# Editing a nanobody against a bacterial transposon-transfer assisting protein

Target, a bacterial transposon-transfer assisting protein: MLLPNKLYSYERSSLALMPKILRLIEHQPMQVAELYRAMQQHMDDGTDFMSAMDCLYALQAVDINDEGEVFICLSR

Starting nanobody, numbered sequentially like the target: QVQLQESGGGLVQPGGSLRLSCAASGFTFSNFYMSWVRQAPGEGREWVSSILGDGSATYYADSVKGRFTIARDNVKNTLYLLMDSLKSDDTAVYYCARSKFLHHFSSWGQGTQVTVSS

Predicted starting complex, target first:
Amino acid sequence: MLLPNKLYSYERSSLALMPKILRLIEHQPMQVAELYRAMQQHMDDGTDFMSAMDCLYALQAVDINDEGEVFICLSR
Amino acid sequence: QVQLQESGGGLVQPGGSLRLSCAASGFTFSNFYMSWVRQAPGEGREWVSSILGDGSATYYADSVKGRFTIARDNVKNTLYLLMDSLKSDDTAVYYCARSKFLHHFSSWGQGTQVTVSS
Repeated sequence: MLLPNKLYSYERSSLALMPKILRLIEHQPMQVAELYRAMQQHMDDGTDFMSAMDCLYALQAVDINDEGEVFICLSR
Repeated sequence: QVQLQESGGGLVQPGGSLRLSCAASGFTFSNFYMSWVRQAPGEGREWVSSILGDGSATYYADSVKGRFTIARDNVKNTLYLLMDSLKSDDTAVYYCARSKFLHHFSSWGQGTQVTVSS
């Protein structure tokens, strides 16, 4: 059995979540709540999800539209 | 046009409680993260709490965990902050904000003053 605090935090860290989020929306936008529900199996609570989303936005990889959907905004 | 109007602030003694409300209009309220942000005199703005559009997850700054509760009513398009065990350090103007992401906001209201003093 792995030590919970270190390994749990790493597996559920914002860095581990970012590529999974991108894979979920690579073909179509998703509502934030839908995306959160799809990511629940990878996290203990939503703090890492929201941090991962902030990071993706700061990297200009995602944005949110006026309907509340997250989409990939990187092109070329 | 996005409109956010805060209410429920006031003067309260340490250890007391308040409930803040924020009426939202001009957008599909249930589709967006909503946040509370506060600004103490002479200080920058400090993120306090956020809630997902459907209410399924909530987030809190360490300074308020266990004392504050964020909630939303998507029928009334209203965001709430229930504040318990208030301390003098909680004295600030509290703003309701529509978030893009946790620390990135697209709109906010005029604020409501909360003053905690003996």

All structures and outcomes here are computed predictions, and none comes from measurement.

## F32L, Y33F and L52F

What happens when F32L, Y33F and L52F enter the starting nanobody, the first parent?

Predicted binding is about the same, so the parent stays. Binder Phe52 adds contacts with target Ala33 and Met50, but the CDR1 edits give up target Gly68 and Val32. Gains and losses may cancel.

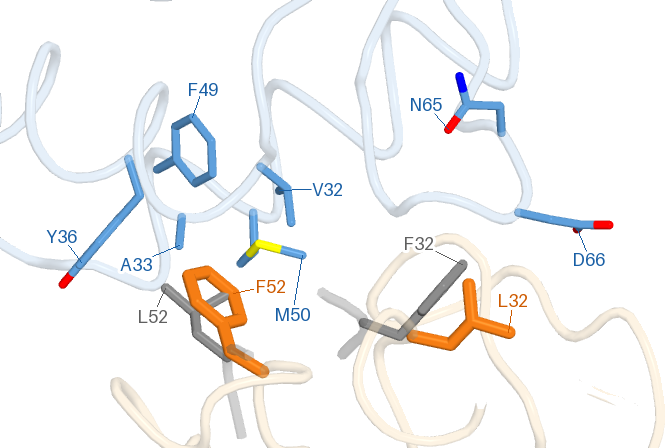
L52F and F32L near target Ala33, Tyr36, Met50 and Asp66, with old side chains gray, new ones orange and target residues blue. Throughout, dashed lines are the polar contacts of just the one model drawn; the description keeps to bonds found in a majority of the models.

## L102M

Does L102M in CDR3 matter?

It leaves predicted binding essentially unchanged and is not kept. Like leucine, methionine rests against target Met50 while its backbone hydrogen-bonds to target Asp54, so the two nonpolar residues appear to do the same job.

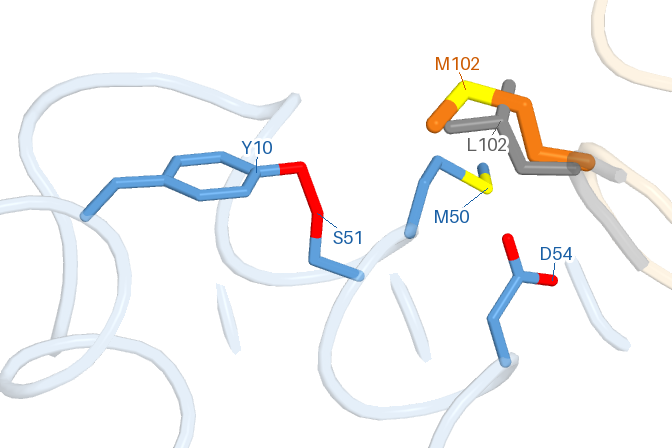
L102M beside target Met50, Ser51 and Asp54.

## F32Y, S56D and F101Y

How does a design with F32Y, S56D and F101Y fare?

It is predicted to diminish binding and is dropped. The parent's Phe101 sits in a largely nonpolar patch that includes target Met53, Tyr57 and Ile64. An added hydroxyl may suit that patch poorly, but the design cannot be placed reliably, and no edit can be singled out.

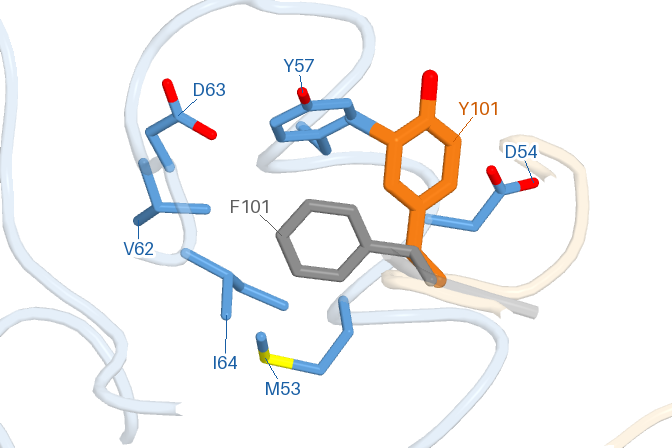
F101Y among target Met53, Tyr57, Val62 and Ile64.

## Y33F, D54R, S56N and F101R

What follows from Y33F, D54R, S56N and F101R?

Together they are predicted to diminish binding, and the parent stands. The new placement is uncertain, but charge is a plausible cause. D54R replaces the binder's salt-bridge partner for target Arg37 with a like charge, and F101R brings a charge to target Met53 and Ile64.

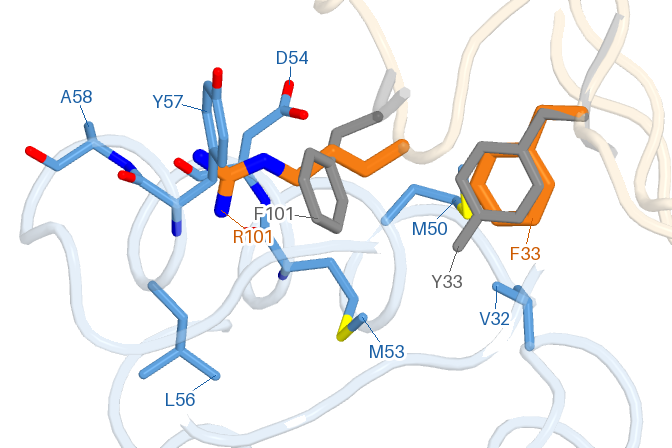
F101R and Y33F, overlaid on the parent's pose, near target Val32, Met50, Met53 and Tyr57.

## L102H

What does the more polar ring of L102H do?

Predicted binding holds steady, and leucine stays. Binder His102 trades contact with target Met50 for contact with target Asp54 and keeps its backbone hydrogen bond there. Binder His103 loses its hydrogen bonds to that aspartate, with no evident net cost.

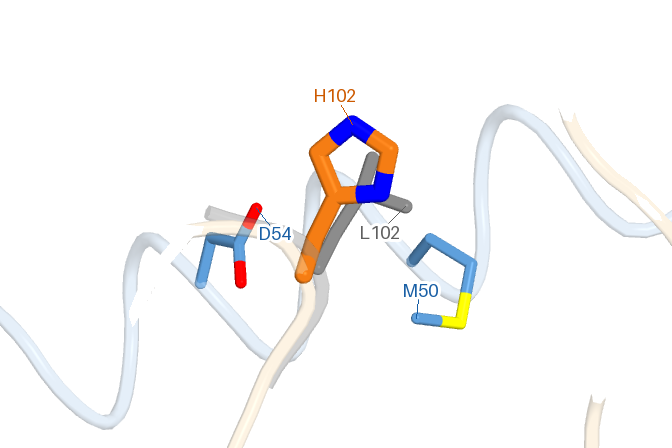
L102H beside target Met50 and Asp54.

## F32Y, L52F and L102R

How do F32Y, L52F and L102R work together?

The combination is predicted to diminish binding and is set aside. The parent's Leu52 and Leu102 touch target Tyr36 and Met50, respectively. Extra bulk or charge could disturb these contacts, but without a dependable model of the complex the cause stays open.

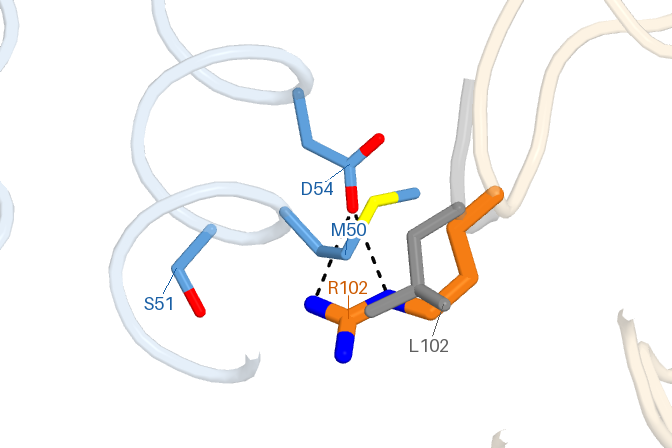
L102R near target Met50, Ser51 and Asp54.

## Y59F

What comes of removing a CDR2 hydroxyl with Y59F?

This edit is predicted to boost binding, and the design becomes the parent. The binder's ring keeps its contacts with target Gly46 and Met50 and now also meets target Tyr36 and Thr47. Without a hydroxyl that needs water or a polar partner, it probably settles more closely against this surface.

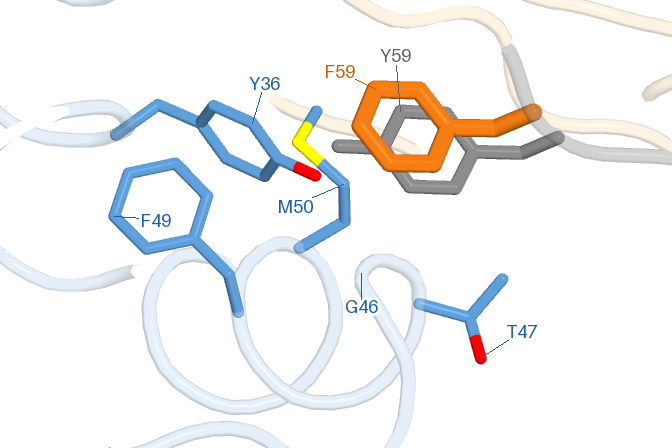
Y59F among target Tyr36, Gly46, Thr47 and Met50.

## L52I, S56D and L102H

Do L52I, S56D and L102H shift the balance?

Binding is predicted to stay level, so none carries forward. Binder Ile52 adds contact with target Ala33. Binder Asp56 forms a salt bridge with target Arg37 while binder Asp54 loses its own, so the charge pair simply moves.

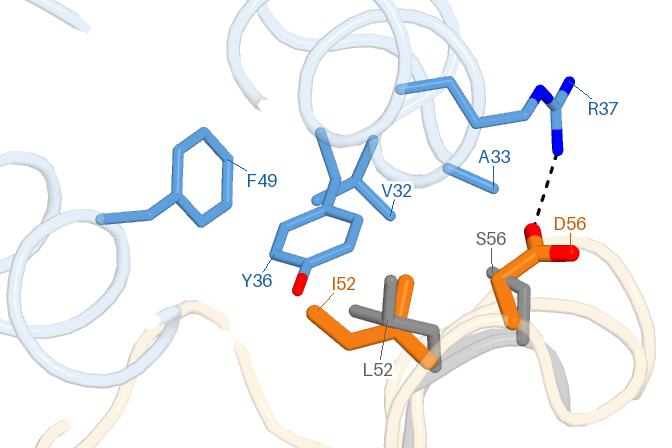
L52I and S56D near target Ala33, Tyr36 and Arg37.

## N31I, L52Y and H103K

What is the effect of N31I, L52Y and H103K?

Diminished binding is predicted, and the parent remains. Its Asn31 hydrogen-bonds to the backbone of target Glu67, and its His103 to target Asp54. An isoleucine side chain cannot make such a bond, which may contribute, although the new contacts are too uncertain to read.

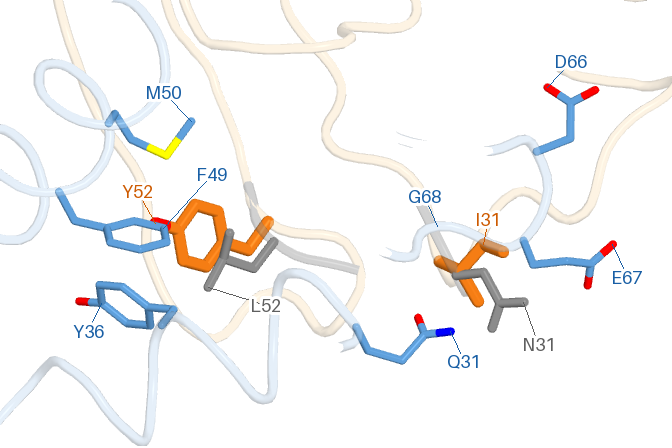
L52Y and N31I near target Tyr36, Met50 and Glu67.

## N31K, F32Y, F59Y and K100F

Where do N31K, F32Y, F59Y and K100F lead?

They are predicted to diminish binding sharply and are discarded. No trustworthy placement emerges. The design reverses Y59F and removes the salt bridge from binder Lys100 to target Asp63, and either change could be costly.

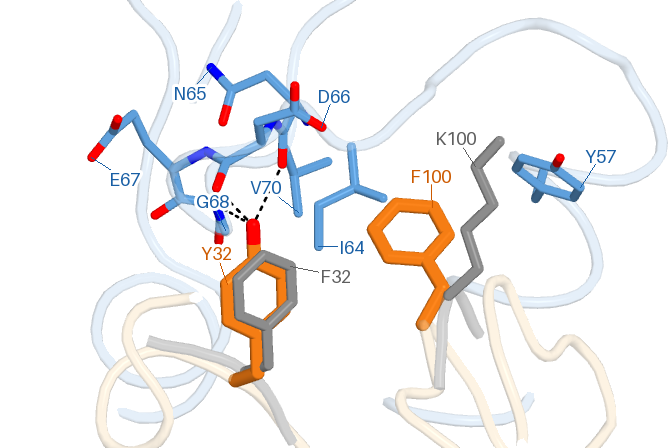
K100F and F32Y near target Tyr57, Ile64, Asp66 and Gly68.

## N31K, Y33I and L102G

What if N31K comes with Y33I and L102G?

This set is predicted to boost binding and gives the new parent. Binder Lys31 replaces a hydrogen bond to the backbone of target Glu67 with a salt bridge to its side chain, and also touches target Gln31. Binder Ile33 preserves contact with target Val32 and Met50, while binder Gly102 keeps only the backbone bond to target Asp54. Binder Lys100 gains a hydrogen bond to target Tyr57. Matching the acidic loop's charge may help, but the edits share the credit.

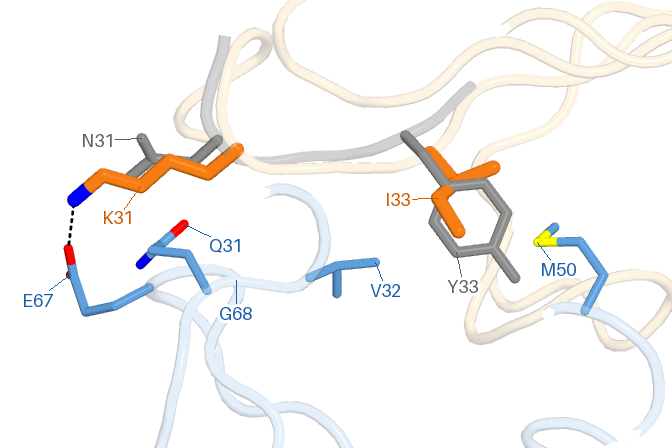
N31K and Y33I near target Gln31, Val32, Met50 and Glu67.

## G53L

What does adding a side chain through G53L do?

It is predicted to diminish binding greatly, so glycine stays. Binder Gly53 has no lasting target contact, whereas leucine reaches target Val32 and Ala33. Meanwhile, binder Lys100 loses its hydrogen bond to target Tyr57. These contacts hardly explain so large a drop; leucine may crowd the interface or strain a loop that needs glycine's flexibility.

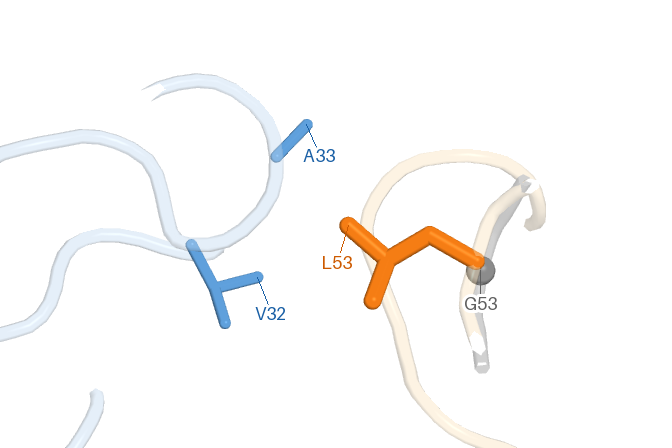
G53L beside target Val32 and Ala33, with the parent overlaid on the new pose.

## F32N, G102H and H103Y

How do F32N, G102H and H103Y compare with the parent?

Predicted binding is comparable, and the parent is retained. Binder Asn32 exchanges aromatic packing for a hydrogen bond to the backbone of target Asp66. Binder His102 gains a side-chain bond to target Asp54 as position 103 loses one. These trades seem to even out.

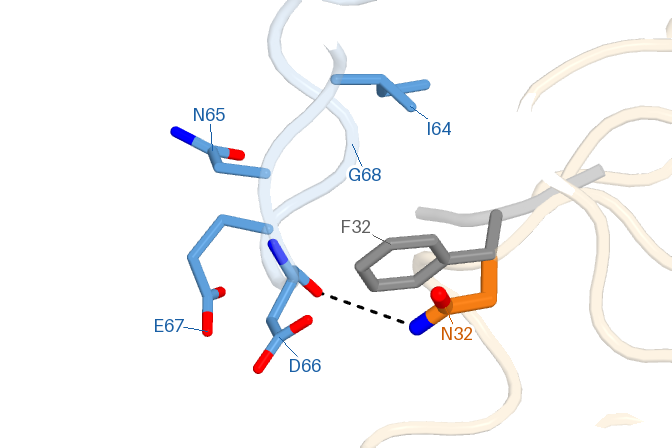
F32N beside target Ile64, Asp66 and Gly68.

## L52I, A57G, F101V and H103Y

What results from L52I, A57G, F101V and H103Y?

A boost in binding is predicted, and this design takes over as parent. Binder Ile52 adds target Ala33. Binder Gly57 only grazes target Tyr36, but neighboring Ser56 now meets target Tyr36 and Arg37. In CDR3, the smaller Val101 still reaches target Met53, Tyr57 and Ile64, while binder Tyr103 lies against target Met50 and Asp54. The new packing may outweigh the hydrogen bonds CDR3 loses, though no edit is tested alone.

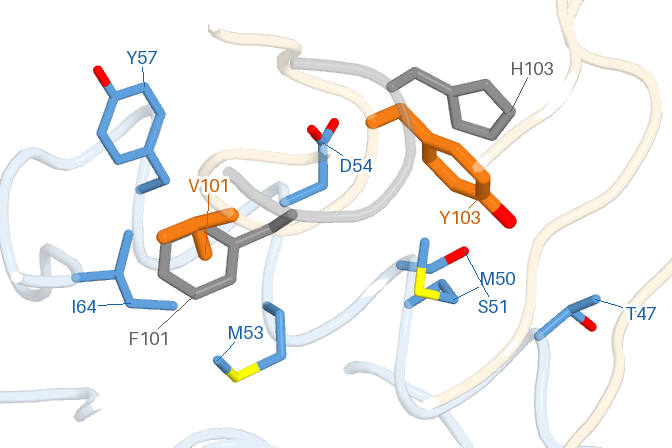
F101V and H103Y among target Met50, Met53, Asp54, Tyr57 and Ile64.

## I33L, F59E, V101E and Y103R

How does the interface respond to I33L, F59E, V101E and Y103R?

These edits are predicted to diminish binding severely and are rejected. The parent's Phe59, Val101 and Tyr103 cover nonpolar surface around target Met50 and Met53. Burying charges there is probably expensive, although the design's position on the target is unresolved.

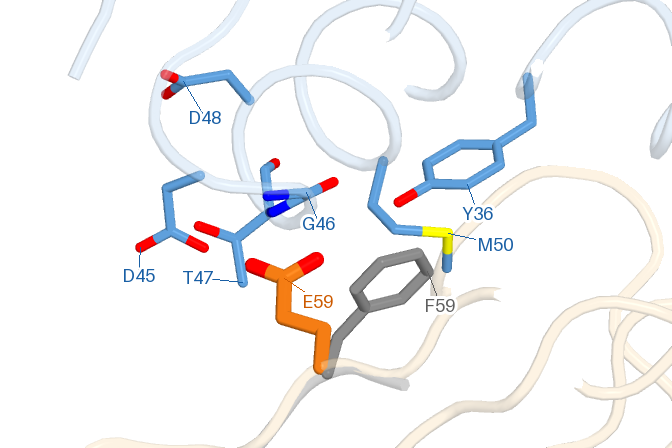
F59E, overlaid on the parent's pose, near target Tyr36, Gly46 and Met50.

## K31R, F32Q and G57F

What do K31R, F32Q and G57F bring?

Predicted binding is greatly diminished, leaving the parent in place. Binder Arg31 keeps the salt bridge to target Glu67, but binder Gln32 loses hold of target Ile64, Asp66 and Gly68. Binder Phe57 takes over the contacts of Ser56 with target Tyr36 and Arg37. Lost CDR1 contact, added CDR2 bulk or both may be responsible.

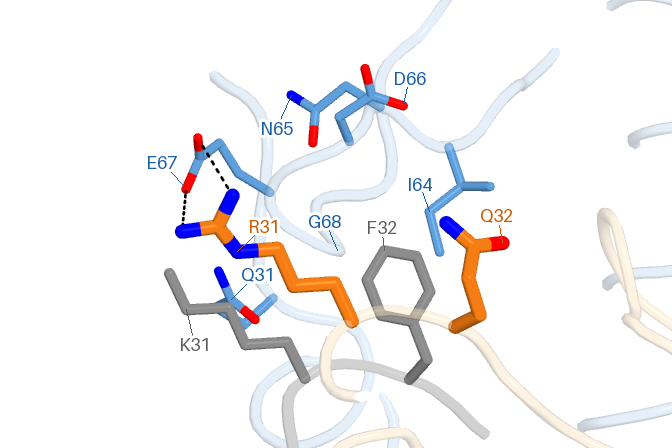
K31R and F32Q near target Ile64, Asp66, Glu67 and Gly68.

## K100F

What does K100F do on its own?

The edit is predicted to diminish binding steeply, so lysine stays. The new ring touches target Tyr57 and Ile64, but the salt bridge to target Asp63 disappears, as does binder Val101's contact with that residue. The charge pair appears to be worth more than the added packing.

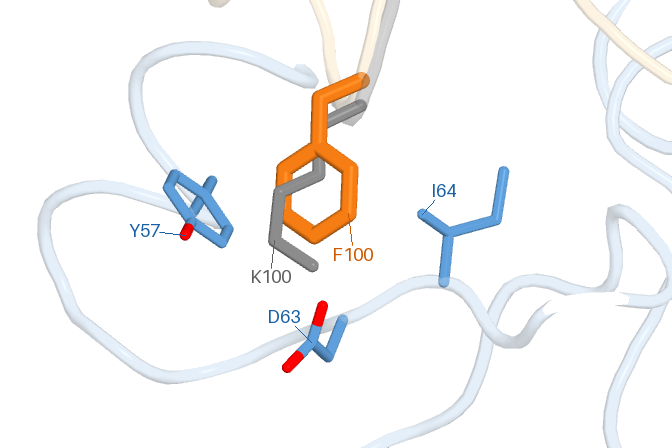
K100F among target Tyr57, Asp63 and Ile64.

## K31R, K100F and G102S

How does K100F behave alongside K31R and G102S?

This design is also predicted to diminish binding by a wide margin and is not adopted. Binder Phe100 nestles among target Met53, Tyr57, Val62 and Val70, and binder Ser102 hydrogen-bonds to target Asp54. Yet the bridge to target Asp63 is again missing, and binder Val101 loses target Asp63 and Ile64. The additions apparently cannot compensate.

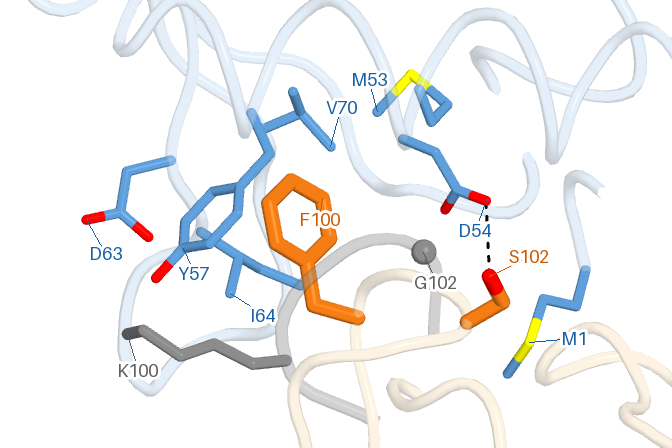
K100F and G102S among target Met53, Asp54, Tyr57, Asp63 and Ile64.

## The final design

Which design comes out best?

The one carrying N31K, Y33I, L52I, A57G, Y59F, F101V, L102G and H103Y is predicted to bind far better than the starting nanobody, and its interface is modelled with confidence.

Final sequence: QVQLQESGGGLVQPGGSLRLSCAASGFTFSKFIMSWVRQAPGEGREWVSSIIGDGSGTFYADSVKGRFTIARDNVKNTLYLLMDSLKSDDTAVYYCARSKVGYHFSSWGQGTQVTVSS

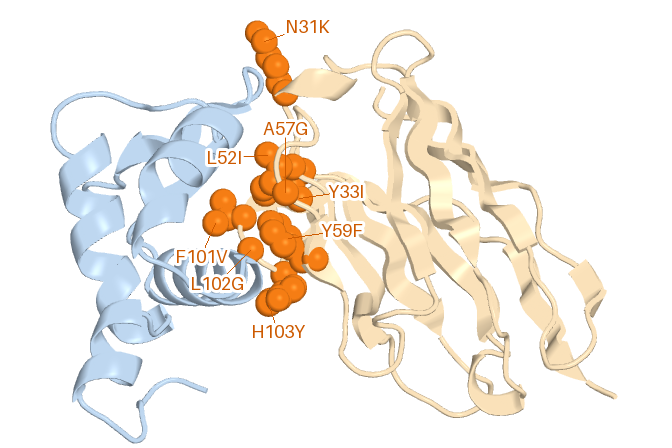
The final complex, with the target pale blue, the binder pale orange and side chains that differ from the start as orange spheres.

## What does this target want from a binder?

The predictions favor uncharged, largely nonpolar side chains against the target's helices. Binder Ile33, Ile52 and Phe59 cover target Val32, Ala33, Tyr36 and Met50, and phenylalanine over tyrosine at 59 is the only gain shown in isolation. Binder Val101 fits against target Met53, Tyr57 and Ile64, while binder Phe32 lies beside target Ile64 and the following loop. Binder Tyr103 covers target Met50, and its backbone joins binder His104 in hydrogen-bonding to target Asp54. Binder position 102 is more forgiving, accepting leucine, methionine, histidine or glycine.

Around this core, the predictions favor complementary charges: binder Lys31 with target Glu67, binder Asp54 with target Arg37 and, on the clearest evidence, binder Lys100 with target Asp63.

They argue against phenylalanine at binder position 100 and leucine at 53, even though both make new contacts. Less directly, since the evidence comes from combined edits, they also disfavor charges at binder positions 59, 101 and 103 and a bulky ring at 57.